Designing a minibinder against a Bacteroidia thioredoxin

The target is a thioredoxin from Bacteroidia: MSKRFYRIVKSGRPILVDFYADWCIPCRLMPPVLKEVKVQYKEKVRIIKVNVDHYPDIATRYHIHNIPAVLLFHDGKIKWSGVGVQKLTDISIALKEILI

The starting design is an 87-residue minibinder: GPEKFKYLGVAQMKVNGEPILFFKFKTEDGRVLVLEKPSNSPAKLYDAKSIAPLSKEIARAAYEAFKGKEDPSIKLLVKELEKYLAQ

The two are predicted to dock like this:
Amino acid sequence: MSKRFYRIVKSGRPILVDFYADWCIPCRLMPPVLKEVKVQYKEKVRIIKVNVDHYPDIATRYHIHNIPAVLLFHDGKIKWSGVGVQKLTDISIALKEILI
Amino acid sequence: GPEKFKYLGVAQMKVNGEPILFFKFKTEDGRVLVLEKPSNSPAKLYDAKSIAPLSKEIARAAYEAFKGKEDPSIKLLVKELEKYLAQ
């Protein structure tokens, strides 16, 4: 439900959002990266996935046209974004900027 | 000597119901190149800024530069370059 998404991204912890779709071949490269992020950061970051076909309103609001795409929220505000397949190093740099 | 390229990434977009892969990579002199692969038609290779089509010789140089790389997303590009060169 879209209301739950907006409540989650406004929580006090960094939220990493992975946008994907079932037809998206390069999106399949993201789960291992997200697993490494979760191992490294544990409870310091929450990771959620948004299927753009199931939640088109969310995808439209954030102008998600190319996937995979990753948004990093903190206190309801976007702190970083990445379009295309991301690496652990890309996400780690973004998280370090807000977890100091 | 052999050309060098920097891999920039891969994404996919759906246009009129058709998934289209976009691979981006950069030449040493800074041109951003795109290999665009629709699911149901042949790929196109072009300069991202001018949209000008590029020769298969550039595709072959990119294939040689990227083959053997371990990055799974680069492996996707290499597979599509191989198909492109076989057309």

The site comprises three stretches of the target: a largely nonpolar patch from W23 to L29, a loop from H65 to P68, and a segment from V83 to K87. The binder's first strand makes backbone hydrogen bonds from V10 to target V85 and from Q12 to target I67. On its second strand, P19 rests against target W23 and L21 against target P26. Further along, binder D71 forms a salt bridge with target K87, and binder P72 meets target L29.

All structures and binding outcomes here are computer predictions, not measurements. Each round changes the parent sequence, meaning the best binder so far, and only improvements are carried forward.

Round 1 makes the change Q12M, and the predicted interface is more stable. On the first strand, glutamine touches target W23, C24 and P26 and hydrogen-bonds to the backbone of I25. Methionine gives up that bond and the W23 contact but packs against I25, so its nonpolar side chain may suit the patch. This variant becomes the parent sequence.

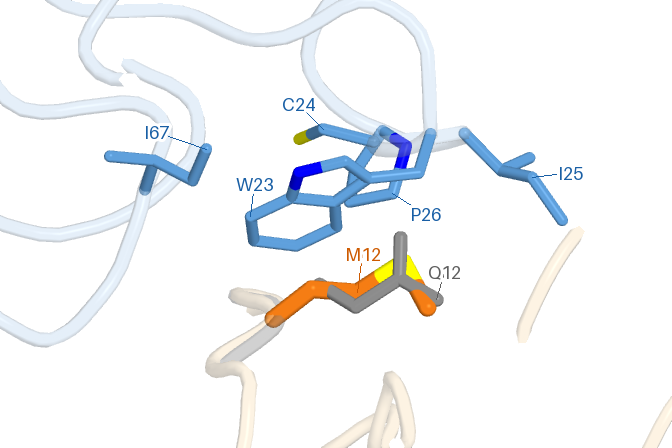
Q12M beside target W23, C24, I25, P26 and I67, with the old side chain gray, the new one orange and target residues blue. These views use one predicted model apiece and draw its polar contacts as dashes; some don't hold up in repeat predictions, and the text doesn't count them.

Once round 2 introduces A11Y, K14E and F22W, the binder is predicted to be far weaker. Tyrosine reaches target N66, while binder M13 loses its contact there and W22, on the second strand, finds no lasting partner. E14 still meets target W23 but lies near target D53, so charge repulsion may contribute.

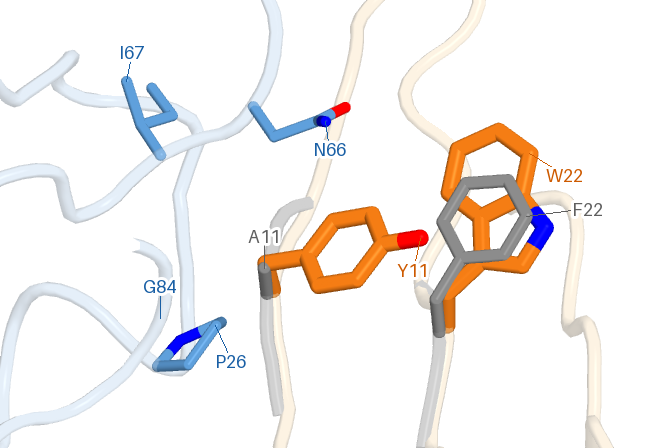
A11Y and F22W with target P26, N66, I67 and G84.

Round 3 examines M12E, M13Y, K14N and V15R, and the computed result is a loss of binding. E12 makes the contacts glutamine did, Y13 and N14 stay against target N66 and W23 respectively, and R15 is off the interface. Placing a carboxylate on a nonpolar patch is one possible cost.

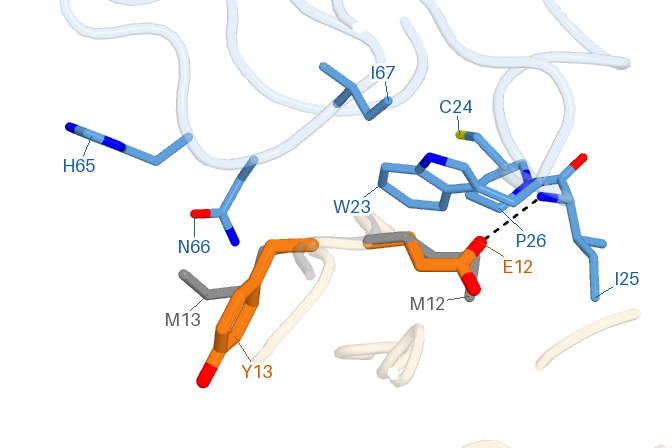
M12E and M13Y with target W23 to P26 and H65 to I67.

If M13Q is applied, as in round 4, predicted binding stays about flat. The side chain moves from target N66 to H65, which suggests that this polar loop accepts an amide about as readily as methionine. The parent sequence keeps M13.

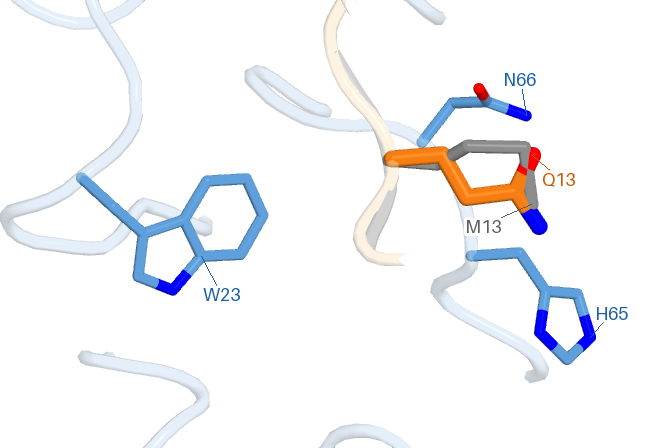
M13Q with target W23, H65 and N66.

Taken together, V10L, A11G and M12E in round 5 appear to strongly disfavor modelled binding. The contacts do not explain it: positions 10 and 11 keep their partners, and E12 even adds a hydrogen bond with target N66. Glycine may loosen the strand, and glutamate may again be costly to bury.

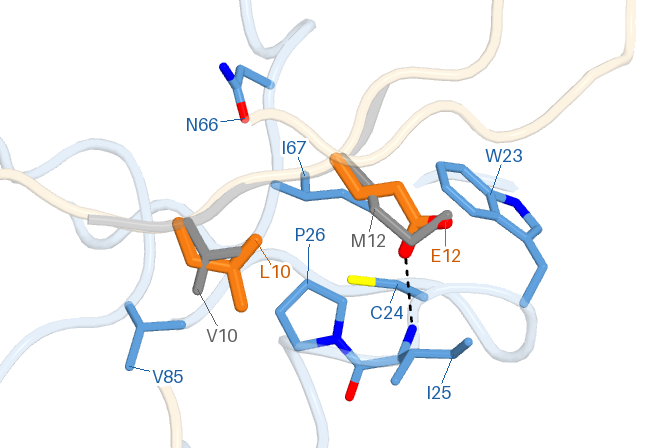
M12E and V10L with target W23 to P26, N66, I67 and V85.

The predicted interface after F22W, S73A and L76G in round 6 is far less stable, and the binder cannot be placed reliably. All three original residues only graze the target. The damage may therefore be internal, with glycine weakening the second helix or tryptophan crowding the fold.

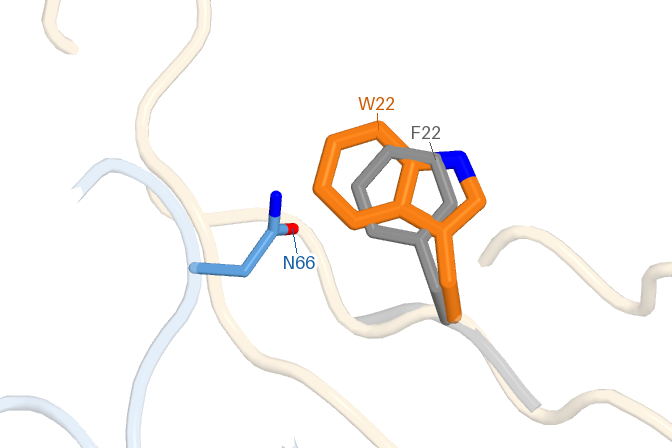
F22W overlaid on the parent's pose, beside target N66.

With A11I, L21S and F22W in round 7, the design is expected to bind far more weakly. I11 reaches target N66 and V83, but the small, polar S21 leaves target P26. Binder V10 loses both its packing and its backbone bond with target V85, and M13 loses target N66, as though the first strand has been unseated.

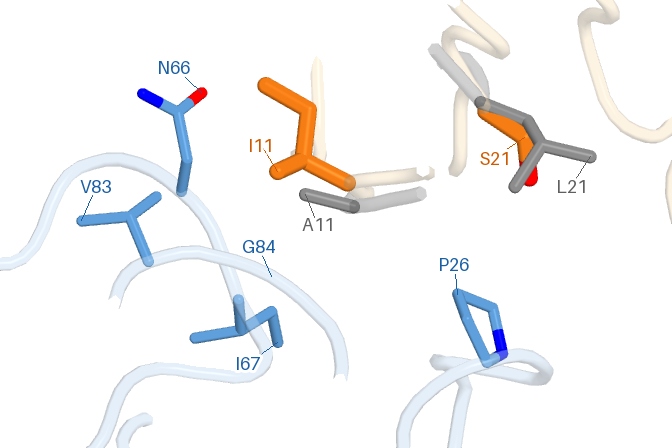
A11I and L21S with target P26, N66, I67, V83 and G84.

Round 8 tests A11T, M12A and L76V, and the result is a large predicted loss. T11 gains a hydrogen bond to target N66, but A12 no longer reaches target I25 and V76 falls out of contact. Binder V10 again parts from target V85. Both this round and the previous one put a beta-branched residue at position 11, which may disturb the neighboring backbone pairing.

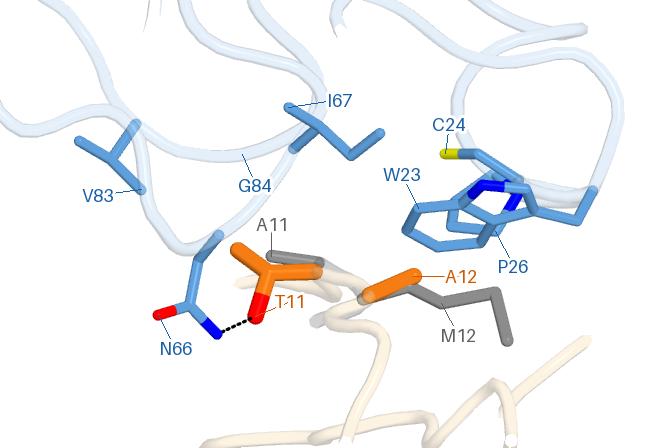
M12A and A11T with target W23, C24, P26, N66, I67, V83 and G84.

If A11T, M12F and L76D are applied in round 9, predicted binding drops sharply. No dependable bound arrangement emerges, so the new contacts are unknown. Added bulk on the first strand and a charge near target I25, P26 and L29 are both plausible causes.

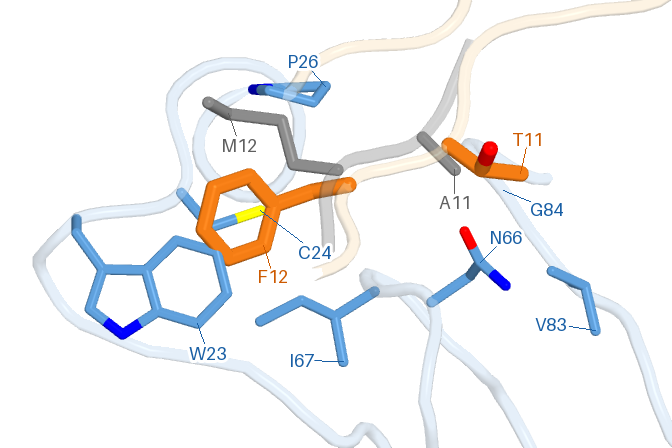
M12F and A11T overlaid on the parent's pose, near target W23, P26, N66 and V83.

Taken on its own in round 10, K14L appears to strongly disfavor computed binding. Both side chains lie against target W23, so the contacts offer no explanation. Lysine might be attracted to the nearby target D53, though it makes no salt bridge.

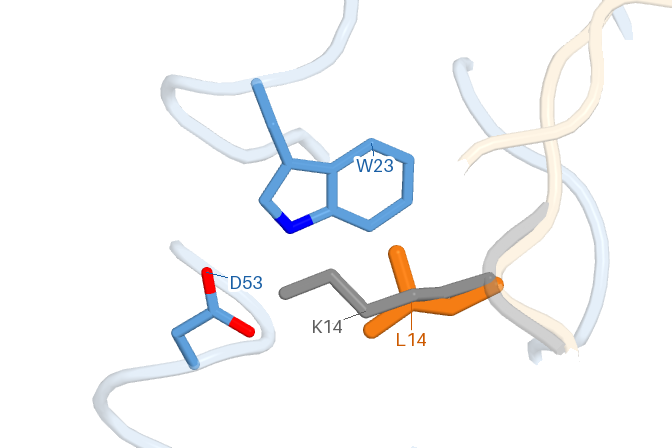
K14L with target W23 and D53.

After A11R in round 11, the modelled interface is much less stable, with no trustworthy placement of the binder. Alanine sits lightly among target P26, N66, I67 and G84, where a long, charged side chain probably lacks room.

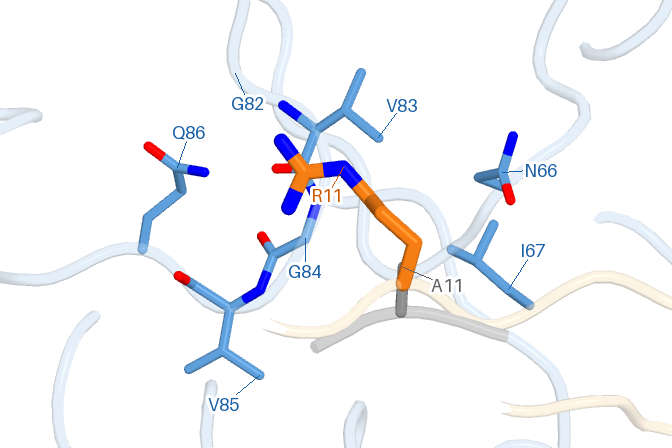
A11R overlaid on the parent's pose, with target N66, I67 and G82 to Q86.

Once round 12 introduces M13F, L21I, D71T and P72E, the predicted binder is far weaker, and its position on the target is uncertain. The original residues contact target N66, P26, K87 and L29, respectively. Threonine cannot preserve the loop's salt bridge, but no single change can be blamed.

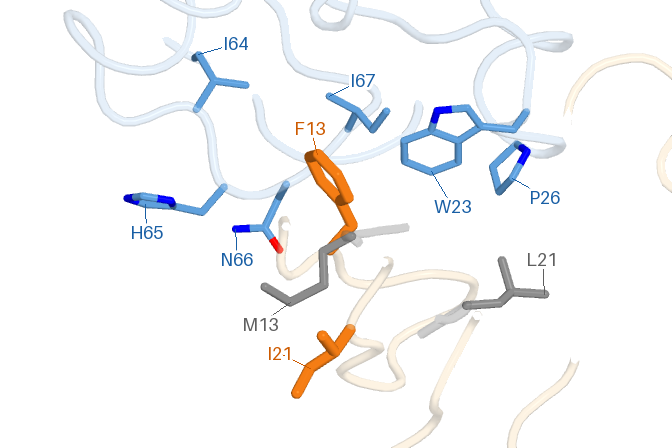
M13F and L21I with target W23, P26 and I64 to I67.

Round 13 examines V10I, and the result is a loss of predicted binding. Isoleucine keeps the packing against target P26 and V85 and the backbone bond to V85. The contacts reveal no cause, although the extra methyl group may fit less comfortably.

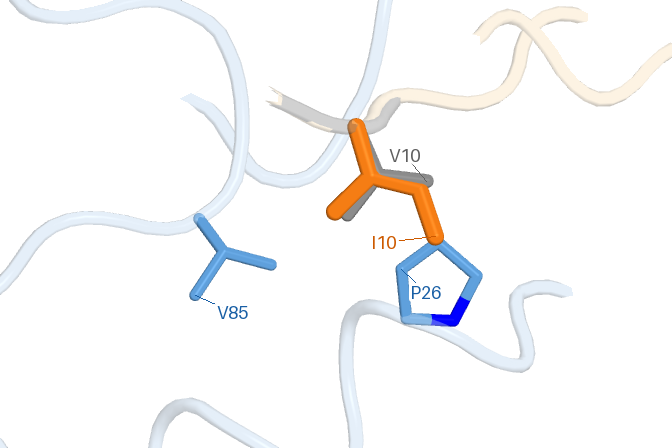
V10I with target P26 and V85.

If A11L is applied in round 14, binding is expected to fall steeply. Leucine presses on target N66, where alanine only brushes its neighbors. Since an uncharged replacement fares badly too, size is the likelier problem at this position.

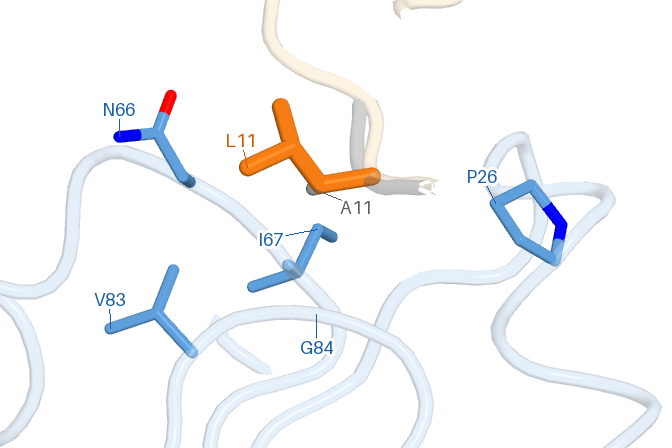
A11L with target P26, N66, I67, V83 and G84.

Taken together, M12Q, M13Q, F22Q and L77M in round 15 appear to favor predicted binding. Q12 recovers target W23 and the hydrogen bond to the backbone of target I25, while Q13 lies against target N66. Q22 and M77 make no persistent target contact, yet binder L76 now packs against target I25, perhaps because the second helix settles differently. Methionine was preferred at position 12 in round 1, so the gain cannot simply be credited to restoring glutamine. All four changes enter the parent sequence.

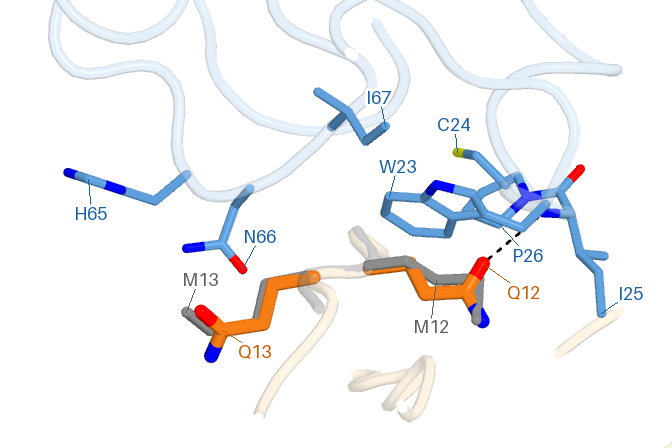
M12Q and M13Q with target W23 to P26 and H65 to I67.

The interface after Q13H, K14L and I51E in round 16 is predicted to be more stable. Histidine keeps the packing against target N66 and adds a hydrogen bond to it, L14 stays on target W23, and E51 sits in a loop outside the interface. The new bond is a plausible contributor, though it is not tested separately. K14L was strongly unfavorable in round 10, so its effect either depends on context or is outweighed here. The parent sequence takes all three changes.

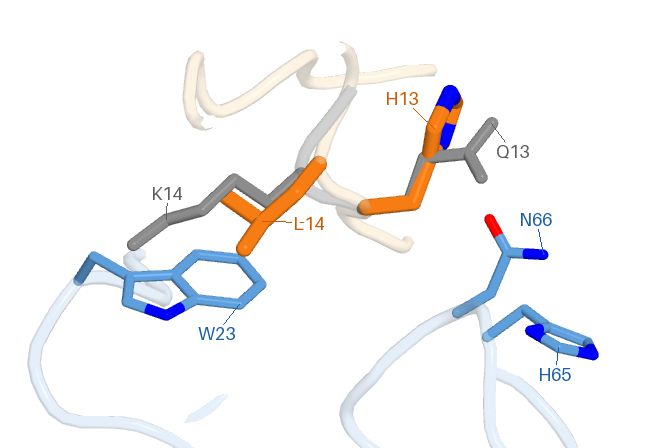
Q13H and K14L with target W23, H65 and N66.

Once S73N is introduced in round 17, the binder is predicted to be far weaker. In the parent sequence, this second-helix serine now packs against target V85. Asparagine does too, but binder P72 loses target L29, suggesting that the larger side chain shifts the start of the helix.

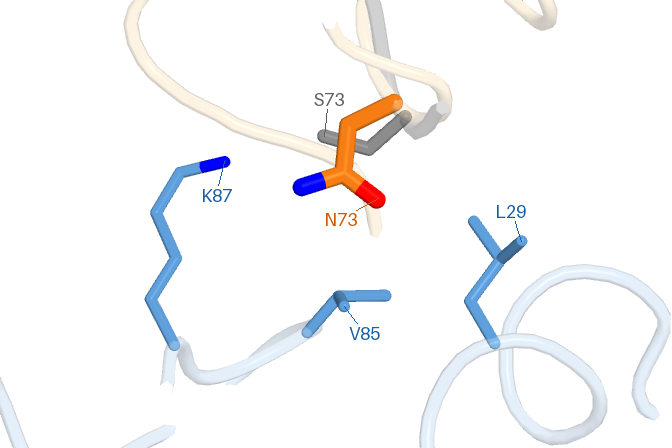
S73N with target L29, V85 and K87.

Round 18 examines L21R, and the computed result is a large loss of binding. Arginine keeps target P26 and also reaches I25, while binder L76 moves from target I25 to L29. A charge on this nonpolar patch, along with the shift of L76, probably costs more than the added contact returns.

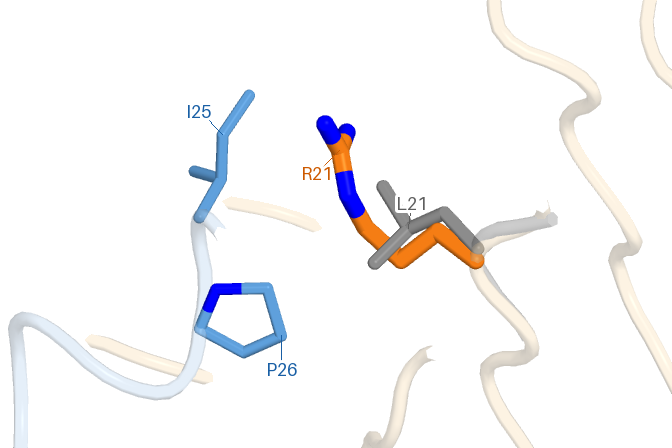
L21R with target I25 and P26.

The best design comes from round 16 and is predicted to bind far better than the start: GPEKFKYLGVAQHLVNGEPILQFKFKTEDGRVLVLEKPSNSPAKLYDAKSEAPLSKEIARAAYEAFKGKEDPSIKLMVKELEKYLAQ

Its net changes are M13H, K14L, F22Q, I51E and L77M, and its interface is modelled with confidence.

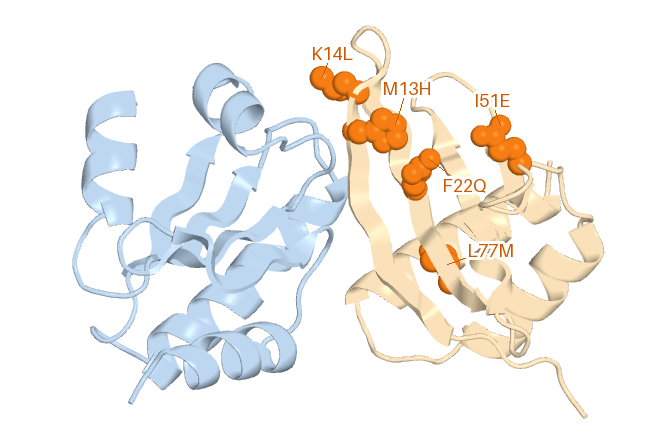
The final complex, with the target pale blue, the binder pale orange and side chains that differ from the start as orange spheres.

Against this target, the predictions favor a binder strand anchored by backbone bonds to target V85 and I67. Along it, they prefer valine at position 10 and alanine at 11. Position 12 suits glutamine or methionine against target C24 to P26, depending on context. Position 13 accepts a polar side chain, and in the best design a histidine there bonds to target N66. Position 14 covers target W23 with lysine or leucine, though leucine succeeds only alongside other changes.

Around that strand, the favored design keeps nonpolar P19, L21, P72 and L76 against the target's W23 to L29 patch, a small S73 beside target V85, and an acidic D71 paired with target K87. The predictions argue against enlarging binder positions 10, 11 or 73 and against arginine at 21. Less directly, from combined changes, they also discourage acids at 12 or 14, tryptophan at 22, and a smaller or charged residue at 76.